Target, a bacterial cupin domain-containing protein: MISRYSPEAEFHTSEQCHILELHNSPLDEGCSIARARVEPGVTTQLHALHGTAERYVILTGEGQVSLGGRETLTVGELDVVTIAAGESQCITNIGEQDLVFLCVCTPRFRQENYVNLEP
Binder, the starting nanobody: QVQLVETGGGLVQPGGSLKLSCAASGSLSSFLVMGWYRQAPGKQRELVATMTYRGRTYSEDSVKGRFTISRDNAKNTVYLQMNSLKPEDTAVYYCNARDLKNIAIGYWGQGTQVTVSS

Modelled complex:
């Protein structure tokens, strides 16, 4: 199965990033992959994914990631952030260019598992 | 303890201008990012503009070219210059700042009302 690159399908979310679903199919329950793009100075919505682990694979840019509300980690190109199922997460672009990373979810991302944690 | 206080809101006619100020209780150099958000009645809070500690700025498309974020480090103050105001800019405007210890939520001011109407 090939999931074709379709950049025109990118959309801006209320979670304050631009998302392009690269691969998310009911035919592959085990994994989904999205590209996230965060503009300089923007922090993504604080959230957690019920039942799904996530990895951010940083492609370009510089970020500060918050895990569990306590840890802040600086990340750059080809760093991988591993986020356990149910763990709170957000990332801030602290650089001068777009922060672009892959979101790899295992099992696949489902909107019904998304929990907004903003107060 | 970080405190942020917004001022400069008010009633203005369409096409008018306002300049919002956000005074911080401490040095701006302690923050990684600072920004302005707004919330209209019945809507979720949305990002308006941000600035990184290095001075890189971002503005949402709906305000790009009309709103400018800036700062004065000597006064520990962040500004939002709002030009060509439209009725859809009507909202409570909030200042936000984030540091290493509080990056997930950040620090928030109490907000200042901006109303654009004829």
């Amino acid at each position: 199965m090939i999931s074709r690159y379709s950049p025109e399908a990118e959309f801006h979310t209320s979670e304050q990033c631009h998302i392009l679903e690269l691969h998310n199919s009911p035919l592959d329950e085990g994994c989904s992959i999205a590209r996230a793009r965060v503009e300089p100075g923007v922090t993504t919505q604080l959230h957690a994914l019920h039942g799904t682990a996530e990895r951010y694979v940083i492609l370009t840019g510089e970020g500060q990631v918050s895990l569990g509300g306590r840890e802040t980690l600086t990340v750059g190109e080809l760093d991988v952030v591993t986020i356990a199922a149910g763990e709170s997460q957000c990332i801030t672009n602290i650089g001068e260019q777009d922060l672009v990373f892959l979101c790899v979810c295992t099992p696949r991302f489902r909107q019904e598992n998304y929990v907004n944690l903003e107060p | 303890q970080v405190q942020l206080v917004e001022t400069g809101g008010g009633l203005v006619q369409p096409g008018g201008s306002l300049k919002l100020s956000c005074a911080a209780s401490g040095s701006l150099s302690s923050f990684l990012v600072m920004g302005w958000y707004r919330q209209a009645p019945g809507k979720q809070r949305e990002l308006v503009a941000t600035m990184t500690y290095r001075g890189r700025t971002y503005s949402e498309d709906s305000v790009k070219g009309r709103f400018t974020i800036s700062r004065d480090n000597a006064k520990n103050t962040v500004y939002l210059q709002m030009n060509s105001l439209k009725p859809e800019d009507t909202a409570v405007y909030y200042c936000n700042a984030r540091d290493l210890k509080n990056i997930a939520i950040g620090y928030w001011g109490q907000g200042t009302q901006v109303t654009v109407s004829s």

Everything said here about structure and binding is inferred by computation; none of it has been observed in an experiment. Residues are numbered sequentially along each chain, not by an antibody scheme.

Cupin domains are compact β-barrels. The site on this one combines strand residues (Gln16, Gln64 to Ser66, Cys90 to Asn93) with loops: Glu39 to Thr43, Leu46, Glu62, Gly69 to Thr72, Ile94 to Glu96, and Glu118. It offers small polar side chains, exposed backbone, a few greasy patches and several acidic groups.

In the starting model, CDR1 of the nanobody lies against Gln64, Gly41 and Thr92. CDR2 covers the 39–43 loop and reaches Glu62 and Glu96. CDR3 runs along Gln64, Thr72 and Leu46. This design is the first parent sequence, and a variant replaces it as parent only when its prediction is better.

### Ile103→Asn

Ile103, in CDR3, rests against the target's Gln64, Thr72 and Thr92. The substitution puts a polar amide in place of its branched hydrocarbon. Predicted binding is reduced, and the parent sequence stays. The model gives no dependable placement for Asn103. A likely reason is that the amide cannot replace the hydrophobic contact Ile103 provides.

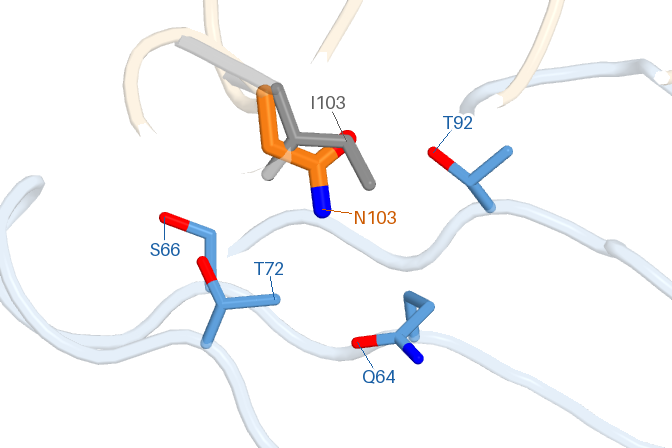
Ile103→Asn laid onto the parent pose, near target residues Gln64, Ser66, Thr72 and Thr92, with the old side chain gray, the new one orange and the target blue. Here and below, any dashes link polar atoms that lie close in one sampled model; a bond that most other predictions lack is treated as absent in the text.

### Leu32→Phe / Thr50→Ala

Leu32, in CDR1, touches Gln64. Thr50, in CDR2, hydrogen-bonds to the backbone of Pro40 and Gly41 and sits against Gly41. This variant enlarges the first side chain and trims the second. It scores below the parent sequence, which is kept. Neither new residue is placed reliably. Alanine has no hydroxyl with which to keep the Thr50 hydrogen bonds, a plausible part of the loss, though the two substitutions are not separated here.

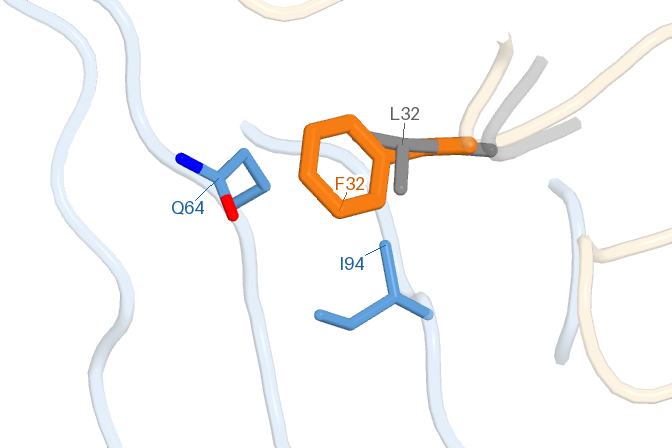
Leu32→Phe beside target residues Gln64 and Ile94.

### Val33→His / Ala104→Val

Val33, in CDR1, contacts Gly41 and Thr92, while Ala104, in CDR3, contacts Leu46. Histidine is larger and more polar than valine; valine is slightly larger than alanine. The predicted effect is negative, and the parent sequence is unchanged. The model is unsure of both new side chains, so no contacts can be read from it. Added bulk at two close-fitting positions may be the problem, but the shares cannot be divided.

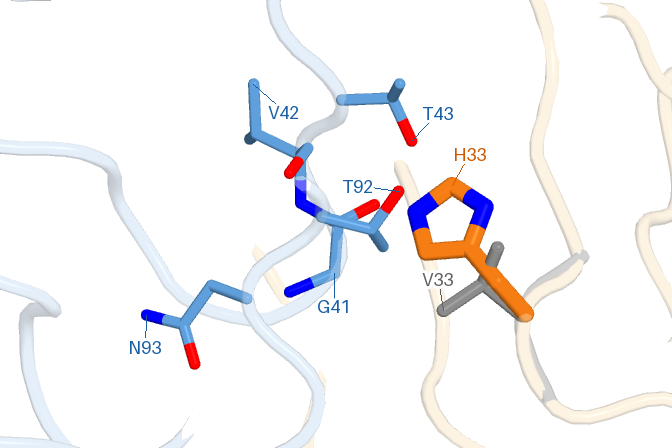
Val33→His laid onto the parent pose, near target residues Gly41, Val42, Thr43, Thr92 and Asn93.

### Arg98→Tyr

Arg98, in CDR3, lies against the target's Thr43. Tyrosine exchanges its long, positively charged chain for an aromatic ring. Predicted affinity falls, and Arg98 remains in the parent sequence. Tyr98 has no trustworthy position in the model. The loss of positive charge on a surface with several glutamates is a reasonable suspect.

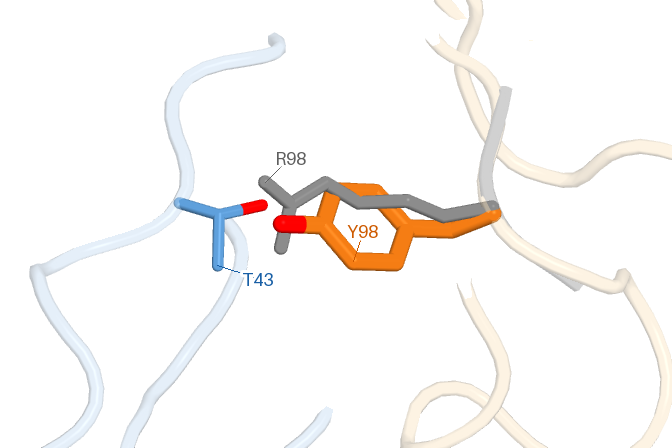
Arg98→Tyr laid onto the parent pose, near target residue Thr43.

### Thr50→Tyr / Tyr53→Asn

Thr50 makes its hydrogen bonds to the backbone of Pro40 and Gly41. Tyr53, also in CDR2, only grazes Ile94. One substitution adds a large ring and the other removes one. The variant scores below the parent sequence and is not carried forward. Its modelled contacts are too uncertain to interpret. Tyrosine is much larger than threonine, so crowding against the 40–41 loop is possible, but Tyr53→Asn could also contribute.

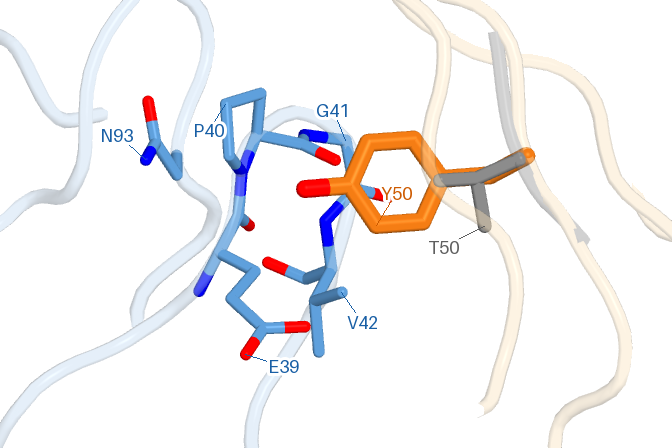
Thr50→Tyr laid onto the parent pose, near target residues Glu39, Pro40, Gly41, Val42 and Asn93.

### Arg98→Trp

Arg98, with its contact to Thr43, now gives way to tryptophan, the largest aromatic side chain. Predicted binding is reduced again, and arginine stays. As with tyrosine, the new ring finds no settled place. Both aromatic replacements lack arginine's positive charge, which fits the shared outcome without proving the cause.

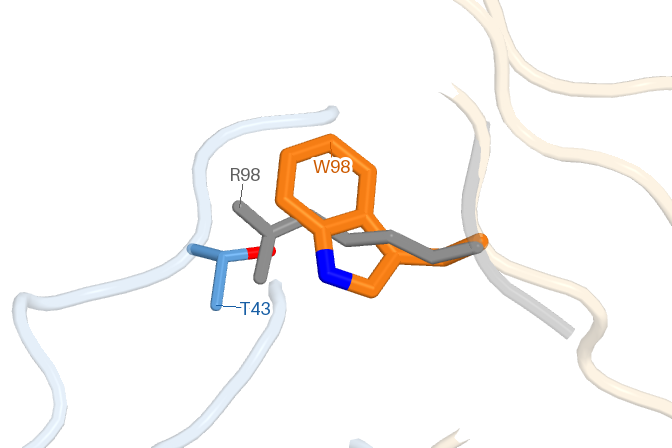
Arg98→Trp laid onto the parent pose, near target residue Thr43.

### Val33→Ile / Thr50→Ile

Val33 touches Gly41 and Thr92; Thr50 bonds to the backbone of Pro40 and Gly41. Both become isoleucine, which lengthens the first side chain and makes the second purely hydrophobic. The predicted effect is negative, leaving the parent sequence in place. Neither isoleucine is modelled with confidence. Isoleucine cannot make threonine's side-chain hydrogen bonds, which may explain part of the result.

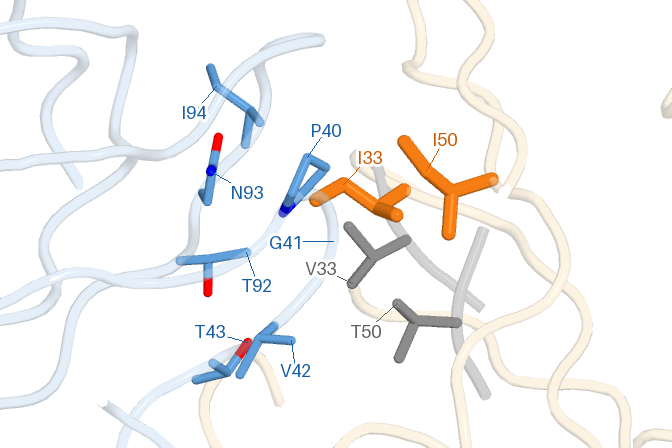
Val33→Ile and Thr50→Ile near target residues Pro40, Gly41, Val42, Thr43, Thr92, Asn93 and Ile94.

### Leu32→Phe

Here the CDR1 substitution seen earlier beside Thr50→Ala stands alone. Leu32 touches Gln64, and phenylalanine offers a wider, flat aromatic surface. Predicted affinity falls, so leucine is retained. Phe32 is unfavorable without any help from a change at position 50. The model shows no reliable contact for it; its greater size is the simplest explanation.

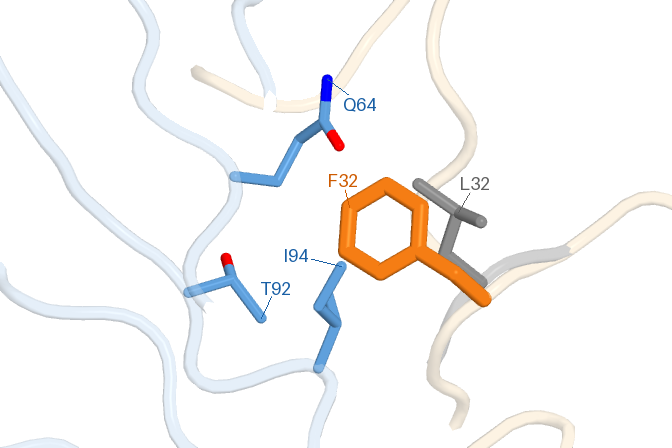
Leu32→Phe beside target residues Gln64, Thr92 and Ile94.

### Leu32→Ile / Thr50→Asp

Leu32 contacts Gln64, and Thr50 holds the backbone of Pro40 and Gly41. Isoleucine is a modest reshaping of leucine; aspartate brings a negative charge. The variant scores below the parent sequence, which stands. No confident contacts emerge for either residue. With Glu39 nearby on the target, a negative charge at position 50 is probably unwelcome, though Ile32 may matter too.

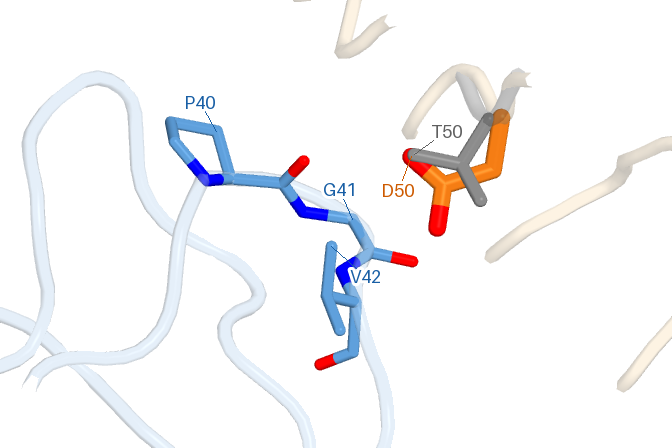
Thr50→Asp laid onto the parent pose, near target residues Pro40, Gly41 and Val42.

### Arg56→Phe / Ile105→Thr

Arg56, in CDR2, touches Pro40 and Glu96 and hydrogen-bonds to the backbone of Glu96. Ile105, in CDR3, touches Leu46 and Pro119. Predicted binding is essentially unchanged, and the parent sequence is kept. Phe56 now lies against Gly95 and Glu96, while Thr105 keeps Pro119 but loses Leu46. Thr50 also loses its hydrogen bond to the Gly41 backbone. Aromatic contact at position 56 may offset some of what is lost.

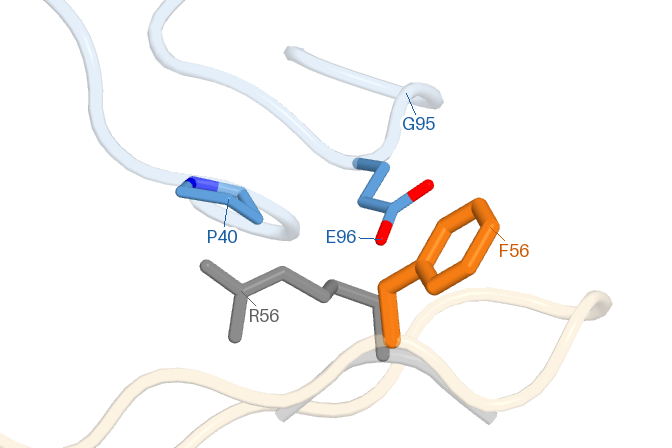
Arg56→Phe near target residues Pro40, Gly95 and Glu96.

### Tyr58→Asp

Tyr58, in CDR2, spreads over the target's Glu39 and Val42. Aspartate is short and negatively charged. Predicted affinity falls, and tyrosine stays. Asp58 is not placed dependably. The inference is straightforward: the ring's contact surface is gone, and a negative charge arrives beside Glu39.

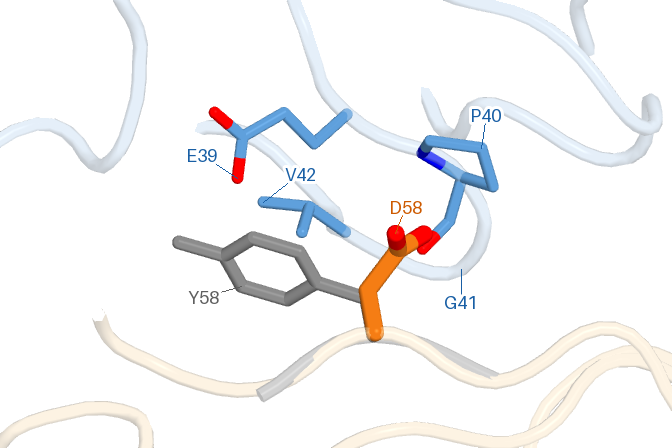
Tyr58→Asp laid onto the parent pose, near target residues Glu39, Pro40, Gly41 and Val42.

### Leu32→His / Ile105→Phe

Leu32 contacts Gln64; Ile105 contacts Leu46 and Pro119. Both residues become ring-bearing, one polar and one hydrophobic. Predicted binding is reduced, and the parent sequence continues. The contacts of both new side chains remain unresolved, so they do not explain the result. Extra size at either position could be responsible.

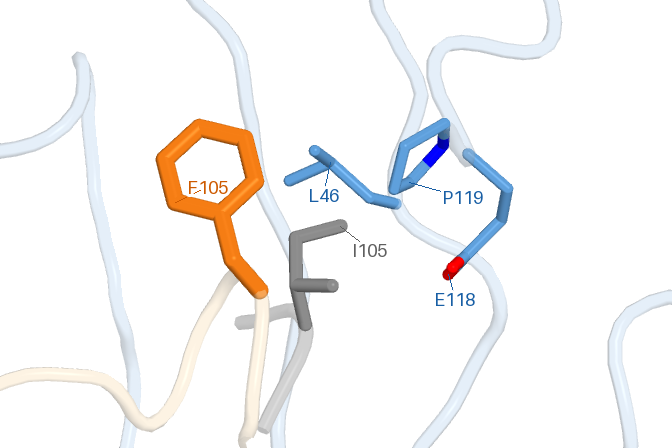
Ile105→Phe near target residues Leu46, Glu118 and Pro119.

### Val33→Thr

Val33 still touches Gly41 and Thr92 in the parent sequence. Threonine is almost the same size but carries a hydroxyl. Predicted binding is greatly improved, and Thr33 enters the parent sequence. Curiously, Thr33 itself makes only light contact with Gly41, Thr43 and Thr92. Elsewhere, Leu32 shifts from Gln64 to Thr92, Gln44 bonds to Ser14, and Arg45 bonds to the Pro119 backbone; Thr50 loses its bond to the Pro40 backbone, and Ile103 loses Gln64. A small polar residue plausibly suits this threonine-rich spot, but the contacts do not account for the size of the gain.

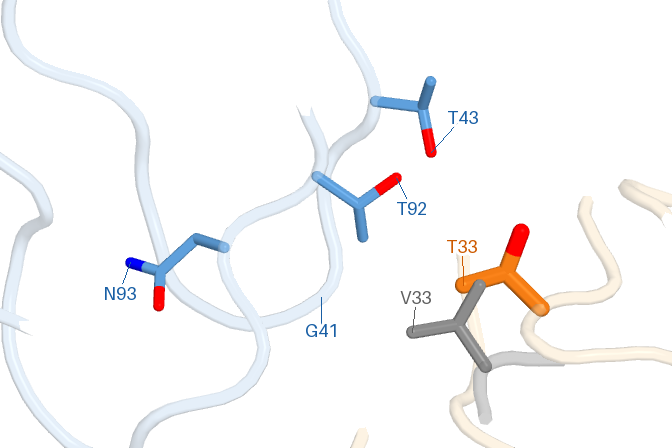
Val33→Thr near target residues Gly41, Thr43, Thr92 and Asn93.

### Thr52→Asn / Arg56→Tyr

In the new parent sequence, Thr52 in CDR2 only brushes Gly41, while Arg56 forms a salt bridge with Glu96 and bonds to its backbone. Predicted binding is unchanged, so neither substitution is kept. Asn52 gains contacts with Gly41 and Ile94 and hydrogen bonds to the backbone of Ile94 and Gly95. Tyr56 lies on Gly95 and Glu96 but gives up the salt bridge. The framework bonds to Ser14 and Pro119 also vanish. Gains and losses appear to balance.

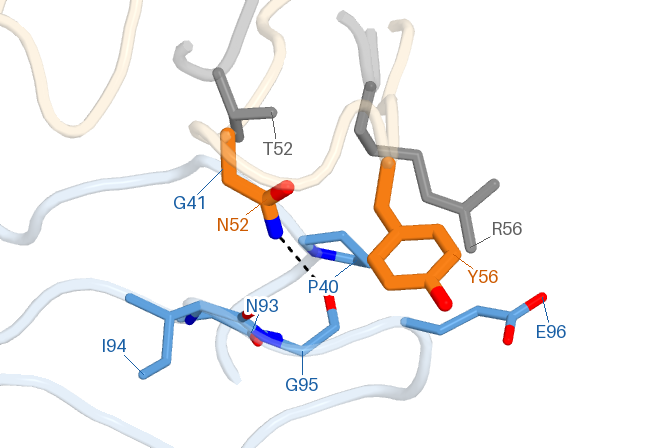
Thr52→Asn and Arg56→Tyr near target residues Pro40, Gly41, Asn93, Ile94, Gly95 and Glu96.

### Asn102→Thr / Ala104→Ile

Asn102, in CDR3, hydrogen-bonds to Ser66 and to the backbone of Gly69, and rests on Glu71. Ala104 skims Leu46, Ser66, Gly69 and Cys90. The predicted effect is strongly negative, and the parent sequence holds. The model no longer places either residue with confidence. Threonine lacks asparagine's amide and isoleucine is far bulkier than alanine; either could do the damage.

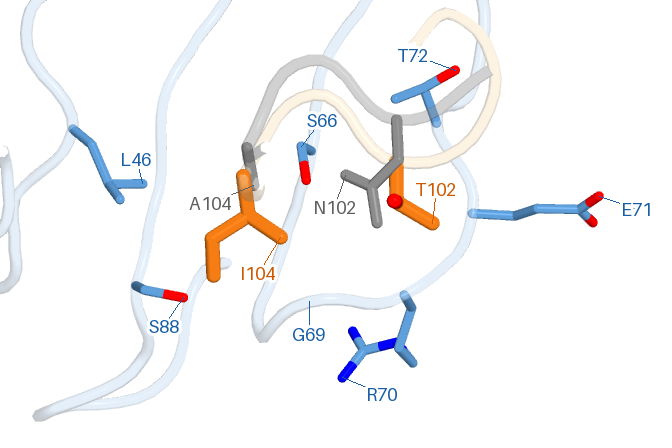
Asn102→Thr and Ala104→Ile near target residues Leu46, Ser66, Gly69, Arg70, Glu71, Thr72 and Ser88.

### Leu32→Ala / Arg56→Tyr

Leu32 now touches Thr92 and Ile94, and Arg56 has its salt bridge and backbone bond with Glu96. Alanine removes most of the first side chain; tyrosine returns at position 56. The variant scores above the parent sequence, and both substitutions are carried forward. Ala32 barely meets Gln64, while Tyr56 lies on Gly95 and Glu96. Thr33 gains Gly41, and Thr52 and Tyr53 gain Ile94, although the framework bonds to Ser14 and Pro119 are lost. The smaller residue at 32 may relieve crowding, but the pair's effects are not isolated.

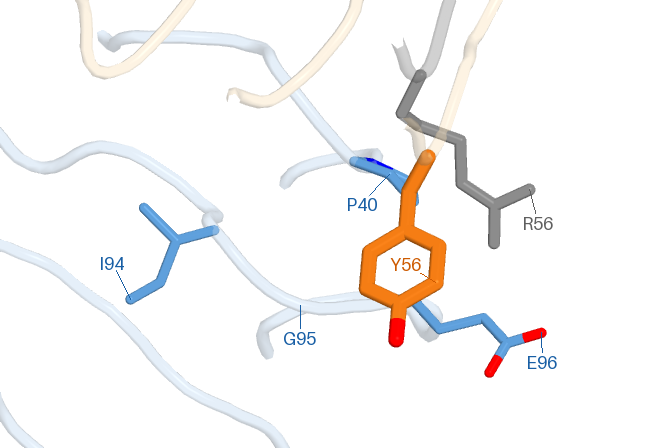
Arg56→Tyr near target residues Pro40, Ile94, Gly95 and Glu96.

### Thr52→Asn / Gly106→Ala

Thr52 contacts Ile94 in the current parent sequence; Gly106, in CDR3, has no steady target contact. Predicted affinity rises, and both substitutions are adopted. Asn52 touches Gly41 and Ile94 and hydrogen-bonds to the backbone of Asn93, Ile94 and Gly95. Arg54 also gains contact with Ile94, including a bond to its backbone, and Ala104 regains Leu46. Asparagine's polar amide suits exposed backbone, a likely source of the gain, yet Ala106, still without steady contact, cannot be excluded.

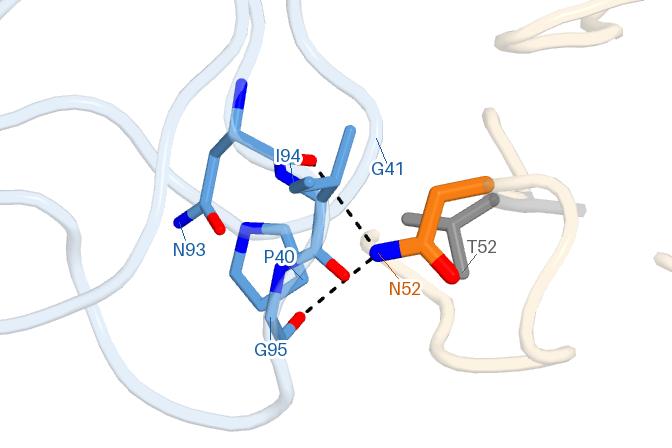
Thr52→Asn near target residues Pro40, Gly41, Asn93, Ile94 and Gly95.

### Arg54→Ala / Tyr58→Trp

Arg54, in CDR2, forms a salt bridge with Glu62 and reaches Ile94; Tyr58 covers Glu39 and Val42. Predicted binding is reduced, and the parent sequence is retained. Trp58 keeps its neighbors and adds a hydrogen bond to Glu39, but Ala54 only grazes Ile94. Tyr53 loses Ile94 as well. Loss of the charge pairing with Glu62 is the likeliest reason, though the substitutions arrive together.

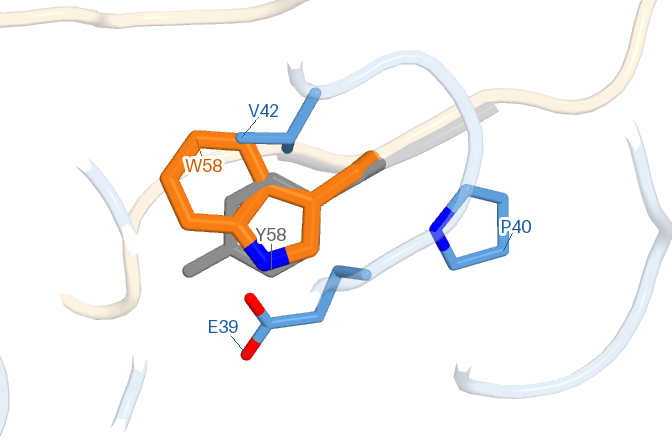
Tyr58→Trp near target residues Glu39, Pro40 and Val42.

### The final sequence

The best design overall is the parent sequence left standing, with Leu32→Ala, Val33→Thr, Thr52→Asn, Arg56→Tyr and Gly106→Ala. Its predicted binding is far better than that of the starting design: QVQLVETGGGLVQPGGSLKLSCAASGSLSSFATMGWYRQAPGKQRELVATMNYRGYTYSEDSVKGRFTISRDNAKNTVYLQMNSLKPEDTAVYYCNARDLKNIAIAYWGQGTQVTVSS

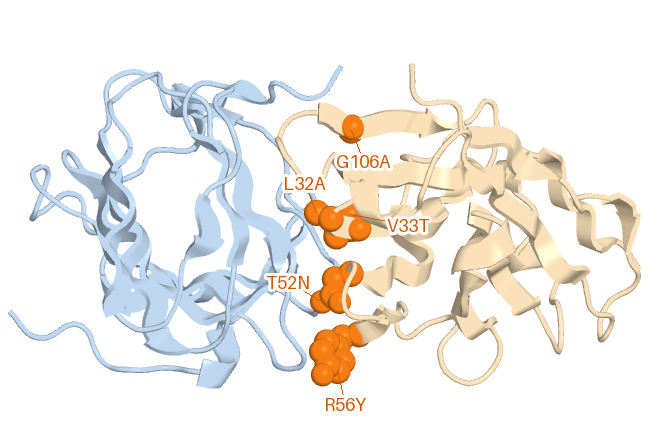
The whole final complex, with the target pale blue, the binder pale orange and the side chains that differ from the start shown as orange spheres.

### What this target wants from a binder

The predictions favor a CDR2 that is rich in polar and aromatic contacts. Thr50 bonds to the Gly41 backbone, and every replacement seen there accompanies a loss, so a small hydroxyl residue looks best. Asn52 serves the exposed backbone from Asn93 to Gly95, although its benefit is never isolated. Arg54 appears valuable for pairing with Glu62. Tyrosine fits at 56, over Gly95 and Glu96, and at 58, over Glu39 and Val42; an acidic residue at 58 is disfavored.

In CDR1, position 33 favors threonine, the clearest single gain. Position 32 disfavors phenylalanine and seems to tolerate alanine once Thr33 is present.

In CDR3, Arg98 should keep its positive charge, which in the final model pairs with Glu118. Asn102 bonds to Ser66 and Gly69, and Ile103 supplies the hydrophobic contact along Gln64 to Ser66, Cys90 and Ile91. Ala104 is best kept small, a cautious lesson because larger residues there were only seen alongside other changes. Above all, avoid adding bulk where the fit is close, or negative charge beside the target's glutamates.